A binder for this site on the NinX family phage protein from Comamonadaceae faces mixed chemistry. Aromatic and aliphatic side chains lie among acidic and basic ones, and much of the surface is loop, so covering the greasy parts also means accommodating nearby charges and polar backbone.

The target sequence is: MSNKLIALHGAALDKACAFALGWKLHETANPKDAFYLTEGKPVLVDFWKPTQSARQCMRLMLDHSIGTRPIGKTGIWQATIETDTQTFEAKAKRLHEAVCRCFLMHQVAQGKISEDDVLHLN

The starting design, a 70-residue minibinder, is: MTIEEQIEELIARGERALAAFKELLRRNPFPELRAKPLAILREFNEVQDEKAALYEELIAAGRFPPDYDR

Here is the predicted structure of the unmutated complex.
């Protein structure tokens, strides 16, 4: 995974996760009113914050079998997705960022979204 | 009210909000969200979040896995 994906955080990482879920962005004249739409289930961009929301992060963990553990006493979290063929790991000081990065790495590897598309989200 | 009854009420509220929002999209597929359409969308999002919290309580209690597709 490129250094640019590992550097994603905050709103950029939140948005990347939405696109990795296959959500389509519907822009409006006021960017704060933008929303994602997938199969008719709308989610406000300002409401989607898995890097901050415990519930949204937990949903990603449950839906995608993402495990987490602290790394010794370093204050760093590791998130992990294990498949039959591969293990995906991401680390961050913030648990939610570790989970979201791990999810994103997995979705890129699965071809659900390209690395270029993720890096050009604005 | 039991957790199950709370979940069913939230499902019903979410279905009403979603149906209202889908009708708005049917009439205008790319709407500018004004106060009323935006409030409907927020209601749907908040309902899904509250429902997720109740599903988490059921899982923590070791009870039936949630039907997260509802």
């Amino acid at each position: 995974m490129s250094n640019k994906l590992i550097a994603l955080h905050g709103a950029a990482l939140d948005k990347a996760c939405a696109f990795a879920l296959g959500w389509k962005l519907h822009e409006t004249a006021n960017p704060k009113d933008a929303f994602y739409l997938t199969e008719g289930k709308p989610v406000l961009v300002d409401f989607w914050k898995p890097t901050q929301s415990a519930r949204q992060c937990m949903r990603l963990m449950l839906d995608h079998s993402i495990g987490t553990r602290p790394i010794g006493k370093t204050g760093i979290w590791q998130a992990t997705i294990e498949t039959d063929t591969q293990t995906f790991e991401a680390k961050a000081k913030r648990l939610h960022e570790a989970v979201c990065r791990c999810f994103l790495m997995h979705q890129v590897a699965q071809g659900k979204i390209s690395e270029d598309d993720v890096l050009h989200l604005n | 009210m039991t957790i199950e009854e709370q979940i069913e009420e939230l499902i019903a509220r979410g279905e009403r909000a979603l149906a209202a929002f889908k009708e708005l999209l049917r009439r205008n597929p790319f709407p500018e969200l004004r106060a009323k359409p935006l409030a409907i969308l927020r209601e749907f999002n908040e309902v899904q979040d509250e429902k997720a919290a109740l599903y988490e309580e059921l899982i923590a209690a070791g009870r039936f896995p949630p039907d997260y597709d509802r």

All structures and binding changes here are computed predictions, and none has been checked by experiment. Each mutant is made from, and compared with, the best design so far, called the parent.

The first mutant is F21I, in the binder's first helix, where Phe21 rests against the target's Phe35 and Pro42. The swap is predicted to render the binder less sticky toward the target. No reliable placement emerges for the mutant, so its contacts are unknown. Isoleucine probably lacks the reach and flat face that let a phenyl ring meet both target rings.

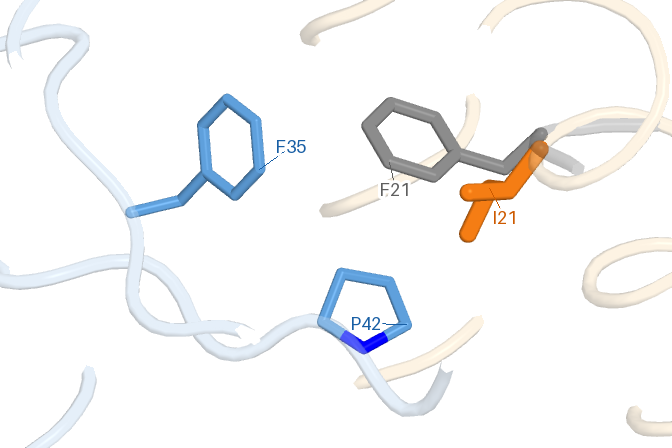
F21I is laid onto the parent's pose beside target Phe35 and Pro42, with the old side chain gray, the new one orange and target residues blue. In every panel, a dashed line is a polar contact in that particular model; the text follows the consensus of the predictions, so the two can differ.

In the second helix, binder Asn45 hydrogen-bonds to the backbone of target Pro42 and Leu44 and leans on target Phe47. The N45M swap is expected to leave the binder less able to bind. The modelled complex is too uncertain to read, but methionine has no side-chain amide, and the likely cost is target backbone left without its polar partner.

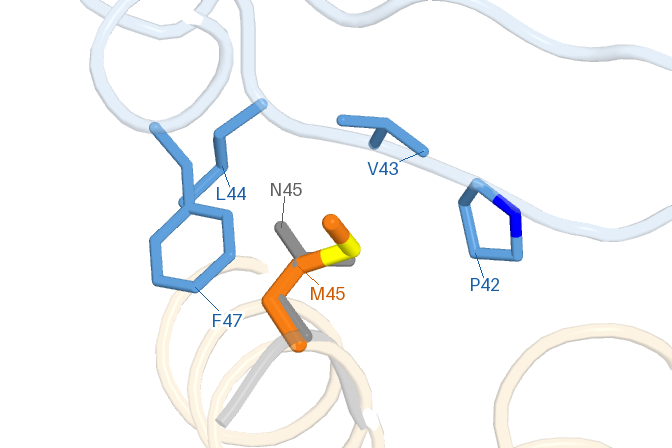
N45M is overlaid on the parent's pose, with target Pro42, Val43, Leu44 and Phe47.

F21P+P29V changes binder Phe21, the partner of target Phe35 and Pro42, along with binder Pro29, a loop residue that grazes target His26. This mutant shows poorer predicted binding and has no well-defined position on the target. Proline removes the aromatic ring and may also distort the first helix, although the effects of the two swaps cannot be separated.

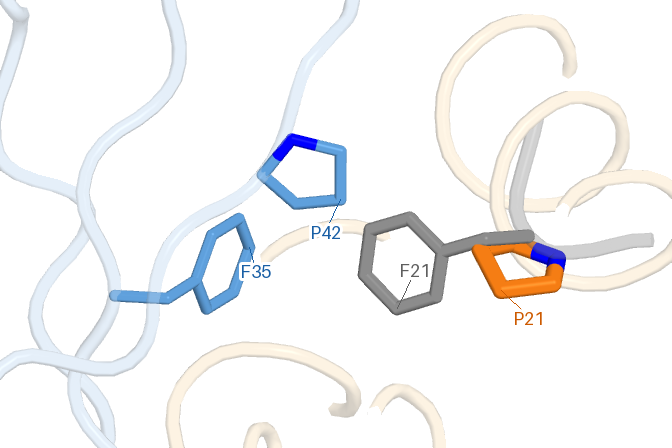
F21P is shown on the parent's pose near target Phe35 and Pro42.

L38H alters the second helix where binder Leu38 meets target Leu44. Following the swap, computed binding is reduced. There is no dependable structure to inspect, but a polar imidazole is plausibly a poor substitute for hydrocarbon against the target's leucine.

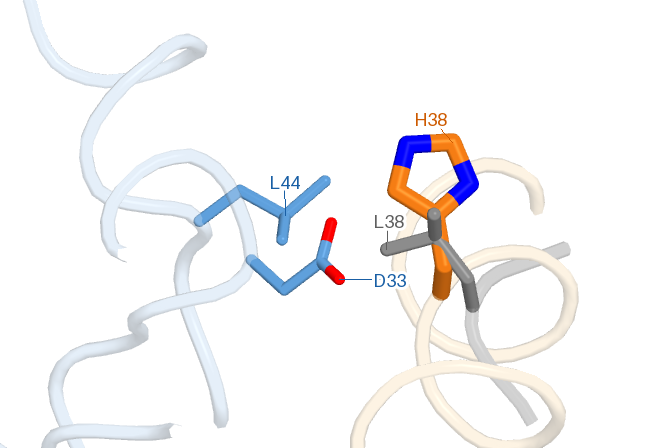
L38H is superimposed on the parent's pose beside target Asp33 and Leu44.

L33G removes the side chain of binder Leu33, a loop residue lying against target Asp33 and Phe35. Set against the parent, the mutant's predicted binding is inferior, and how it would sit is unclear. Glycine offers the target's aromatic ring little to touch and may loosen the loop as well. The starting design remains the parent.

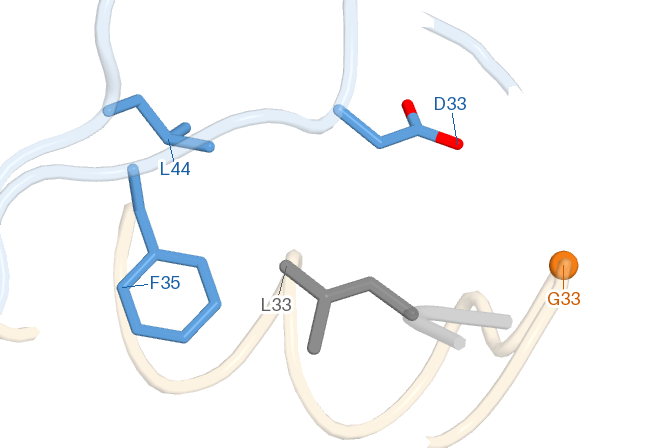
L33G is laid onto the parent's pose with target Asp33, Phe35 and Leu44.

L38I replaces binder Leu38, the neighbor of target Leu44, with its isomer. In the model, this makes the binder stickier toward the target, and the mutant becomes the parent. Binder Ile38 now lies against target Asp33, which binder Leu33 ceases to touch. Taken with the histidine result, this suggests that the position prefers an aliphatic side chain, though the exchange of contacts does not clearly explain isoleucine's advantage.

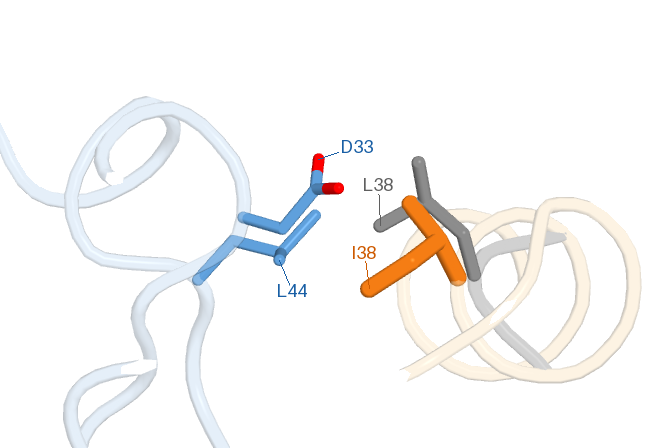
L38I is shown with target Asp33 and Leu44.

Near the binder's C-terminus, Y68Q replaces Tyr68, which in this parent only brushes target Arg59 and Leu62. The mutant is predicted to be less able to bind, and it cannot be placed with confidence. So light a contact explains little, but the ring may help settle the binder's tail in a way that glutamine cannot.

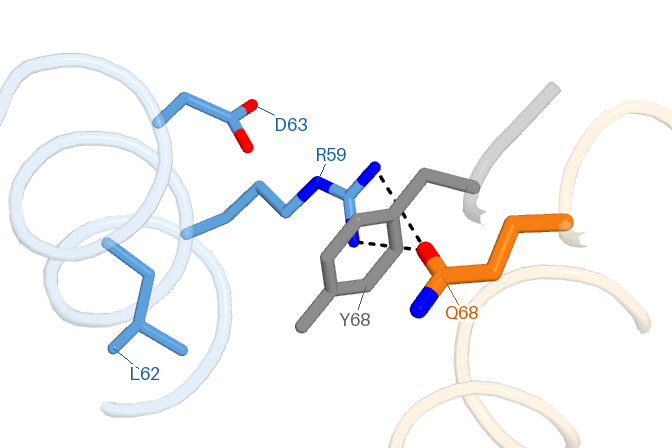
Y68Q appears beside target Arg59, Leu62 and Asp63.

P29S+Q48E changes binder Pro29 in the loop and binder Gln48 in the second helix, neither of which keeps a lasting contact with the target. The mutant shows far better computed binding, and both swaps are carried forward. Binder Glu48 lies along target Lys41 and forms a salt bridge with it. Elsewhere, binder Leu25 gains contact with target Leu37 and binder Phe30 with target Phe35, while binder Lys51 comes near the like charge of target Lys41. The new ion pair is an attractive explanation, but serine may also let the loop settle differently, so neither swap can take the credit alone.

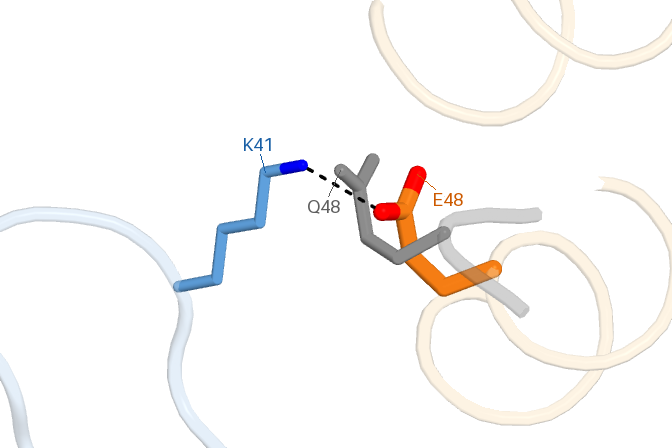
Q48E is shown with target Lys41.

F30P acts on the binder's loop, where Phe30 touches target His26, Phe35 and Leu37. Following this swap, predicted binding is enhanced, and the mutant is the new parent. Binder Pro30 still meets target His26 and Phe35, although both it and binder Leu25 let go of target Leu37. In return, binder Leu33 gains a backbone-to-backbone hydrogen bond with target Ala29, and binder Ile38 reaches target Leu44. Proline probably holds the loop in a shape suited to backbone pairing.

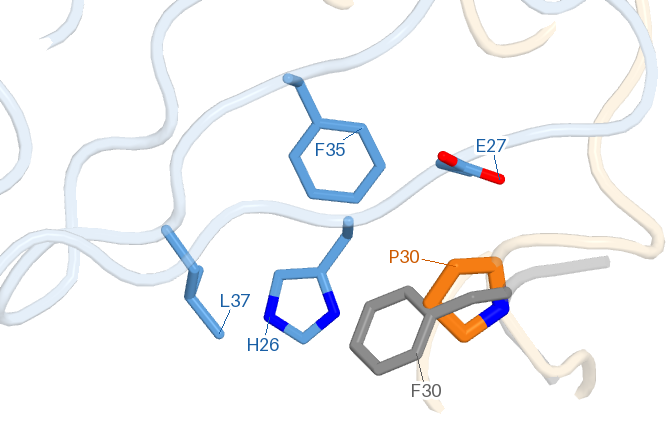
F30P is drawn among target His26, Glu27, Phe35 and Leu37.

L25I changes binder Leu25, a first-helix residue that now only skims target Phe35. Compared with the parent, its modelled binding is inferior. Binder Ile25 makes no persistent target contact. Little is lost directly, so the cause may be the poorer fit of a beta-branched side chain in this helix.

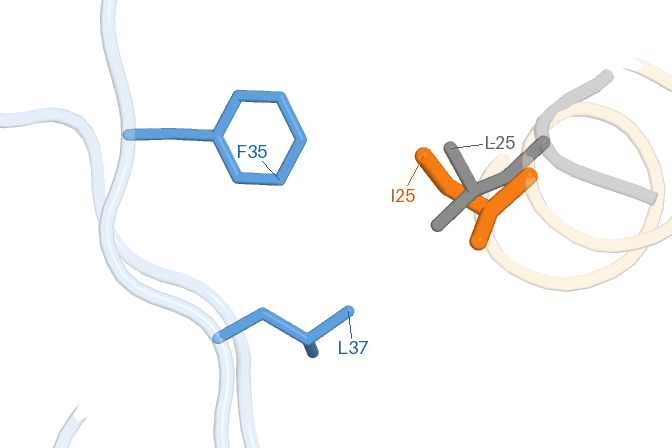
L25I is shown near target Phe35 and Leu37.

In the second helix, F44L replaces binder Phe44, which lies against target Lys41. The swap is predicted to render the binder far less sticky. Binder Leu44 touches both Lys41 and Pro42 of the target, yet binder Leu33 loses its contact with target Thr28 and its backbone bond to target Ala29. The aromatic ring may therefore support an alignment on which the loop depends.

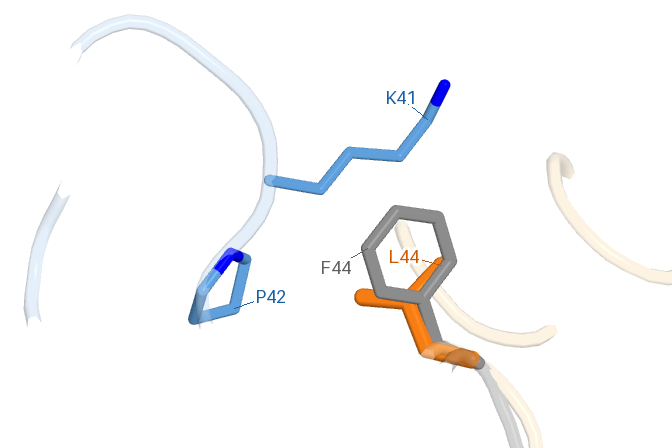
F44L is shown with target Lys41 and Pro42.

E9A+F44L again replaces the ring beside target Lys41 and also changes binder Glu9, a first-helix residue with no regular target contact. The pair is expected to leave the binder much less able to bind, and no trustworthy complex results. F44L alone could account for that, and E9A evidently does not rescue it.

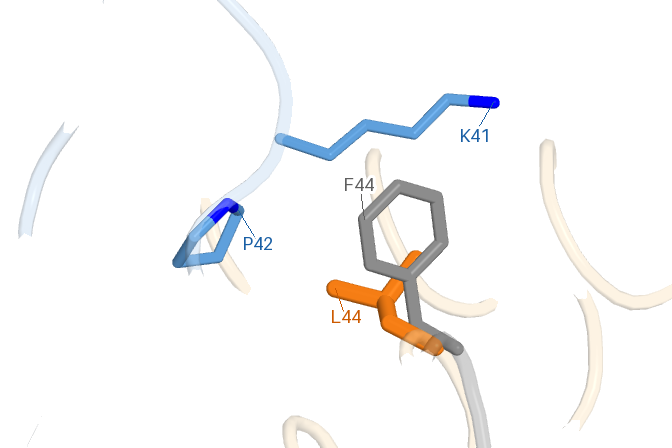
The F44L swap of E9A+F44L appears beside target Lys41 and Pro42.

L33V shortens binder Leu33, which in this parent touches target Thr28 and Phe35 and pairs its backbone with target Ala29. The mutant shows much poorer predicted binding. Binder Val33 keeps only target Phe35. Binder Pro30 leaves that ring, binder Pro31 loses its own backbone bond to target Ala29, and binder Asp69 loses a salt bridge to target Arg59. New contacts from binder Leu25 and Ile38, to target Leu37 and Phe35 respectively, do not compensate. Leucine's length and shape seem to keep the loop in register.

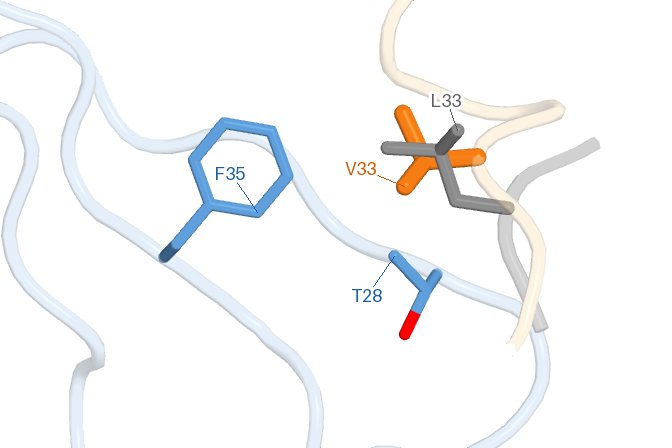
L33V is drawn with target Thr28 and Phe35.

A53W puts an indole in the second helix, where binder Ala53 just reaches target Arg55. After the swap, computed binding is sharply reduced. Binder Trp53 does lie against the arginine, but the binder shifts: its Pro30 parts from target His26 and Phe35, and its Pro31 loses the backbone bond to target Ala29. Making room for the bulk apparently pulls the loop away.

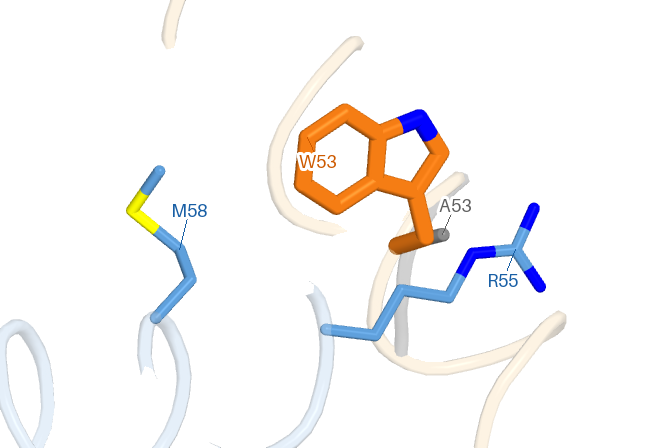
A53W is shown with target Arg55 and Met58, the parent laid onto the mutant's pose.

E48D shortens binder Glu48, the salt-bridge partner of target Lys41. Set against the parent, the mutant's predicted binding is essentially indistinguishable, and glutamate stays. Binder Asp48 touches the lysine and preserves the bridge. Binder Arg42 gains an ion pair with target Asp33, while binder Asp69 loses its pairing with target Arg59. The position appears to accept a carboxylate at either length.

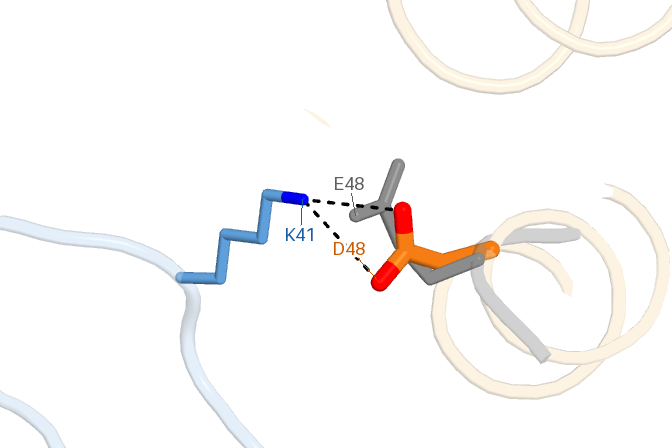
E48D is shown beside target Lys41.

L33Q places an amide where binder Leu33 meets target Thr28 and Phe35 and bonds through its backbone to target Ala29. The swap is computed to make the binder far less sticky, and the bound arrangement is unresolved. Glutamine has the length but is polar, so together with glycine and valine it suggests that this position needs both reach and hydrophobicity.

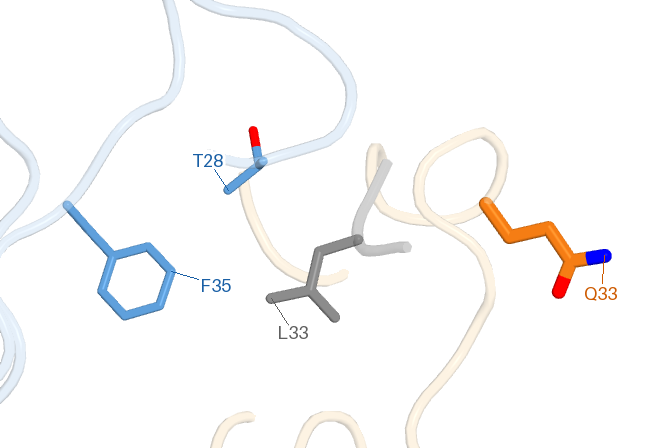
L33Q is overlaid on the parent's pose with target Thr28 and Phe35.

A53S adds a hydroxyl to binder Ala53, at the fringe of target Arg55. The mutant is expected to be about as able to bind as the parent, which is retained. Binder Ser53 hydrogen-bonds to the arginine, while binder Ile38 loses touch with target Leu44. Unlike tryptophan, serine seems small enough to fit, but its bond may gain little over the water it replaces.

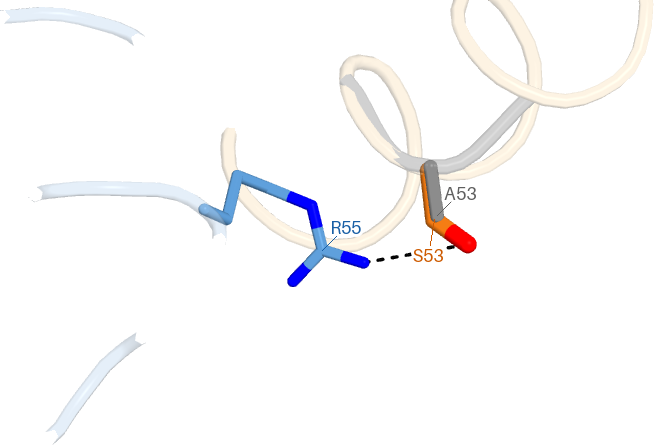
A53S appears with target Arg55.

E46K reverses the charge of binder Glu46, a second-helix residue in glancing contact with target Phe47. The mutant shows far poorer modelled binding. Binder Lys46 touches the ring just as lightly, but binder Leu33 loses target Thr28 and the backbone bond to target Ala29, and binder Asp69 no longer pairs with target Arg59. The local contact does not explain this. Added positive charge may be unwelcome near the target's arginines, or may disturb the binder's own charge pairing.

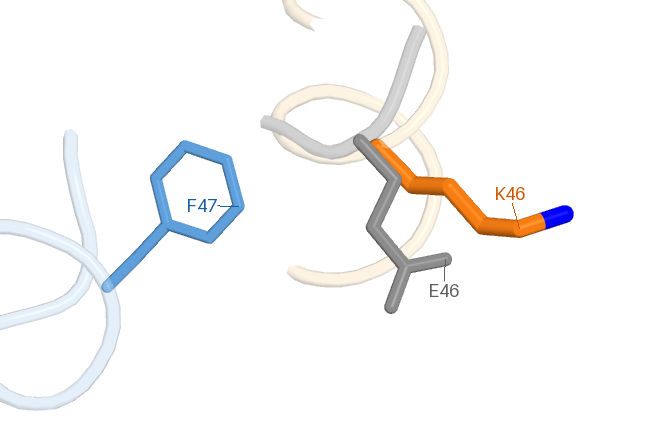
E46K is shown near target Phe47.

N45G strips binder Asn45 of the side chain that bonds to the backbone of target Pro42 and Leu44 and rests on target Phe47. Following the swap, predicted binding is greatly reduced, with no credible placement on the target. Glycine may weaken the helix, but since methionine also fares worse here, the missing amide is the simplest shared explanation.

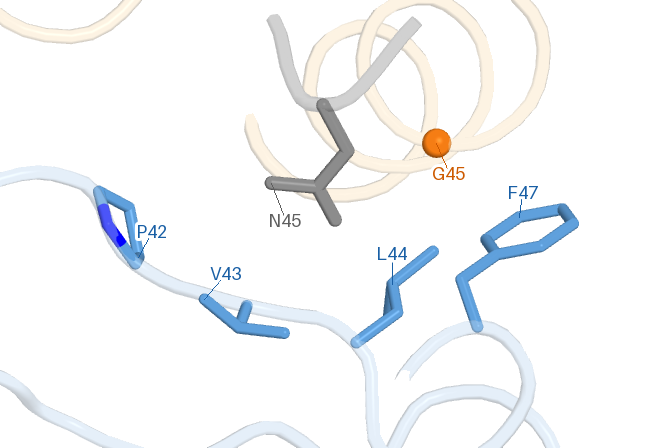
N45G is laid onto the parent's pose beside target Pro42, Val43, Leu44 and Phe47.

The best design overall carries P29S+F30P+L38I+Q48E. It is predicted to bind far better than the starting design, and its interface is modelled with confidence.

Its sequence is: MTIEEQIEELIARGERALAAFKELLRRNSPPELRAKPIAILREFNEVEDEKAALYEELIAAGRFPPDYDR

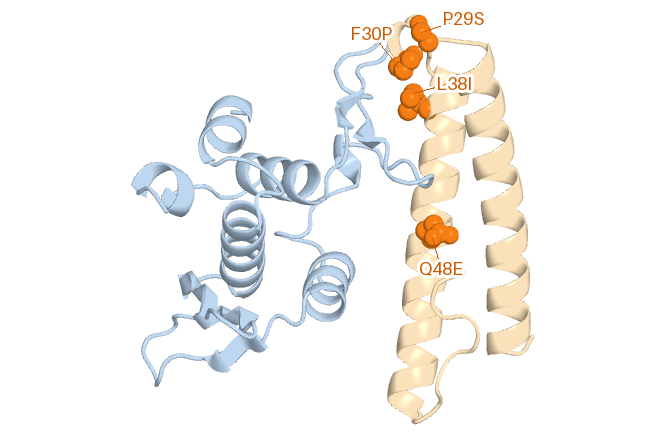
The whole final complex is shown with the target pale blue, the binder pale orange and the side chains of P29S+F30P+L38I+Q48E as orange spheres.

For this target, the predictions favor a hydrophobic center with a well-placed amide beside it. Binder Phe21, Ile38 and Leu41 together cover target Phe35, Pro42 and Leu44, with an aromatic ring preferred at binder position 21 and isoleucine at 38. Binder Asn45 satisfies the adjacent target backbone. In the binder's loop, the favored residues are proline at 30 and leucine at 33, which touch target Phe35 and appear to support backbone pairing with target Ala29.

Around that center, the predictions favor acids facing the target's basic residues. Target Lys41 is met by a carboxylate of either length at binder position 48, alongside the ring of binder Phe44. Binder Asp49 and Glu56 pair with target Arg55, and binder Asp69 with target Arg59, though no swap tests these three acids. Tyrosine is preferred to glutamine at binder position 68, and leucine to isoleucine at 25.

The predictions argue against bulk at binder position 53, lysine at 46, polar side chains at 33 or 38, a shorter one at 33, and any loss of the amide at 45 or the rings at 21 and 44. They favor keeping the loop seated against the target's backbone over adding a contact elsewhere that displaces it.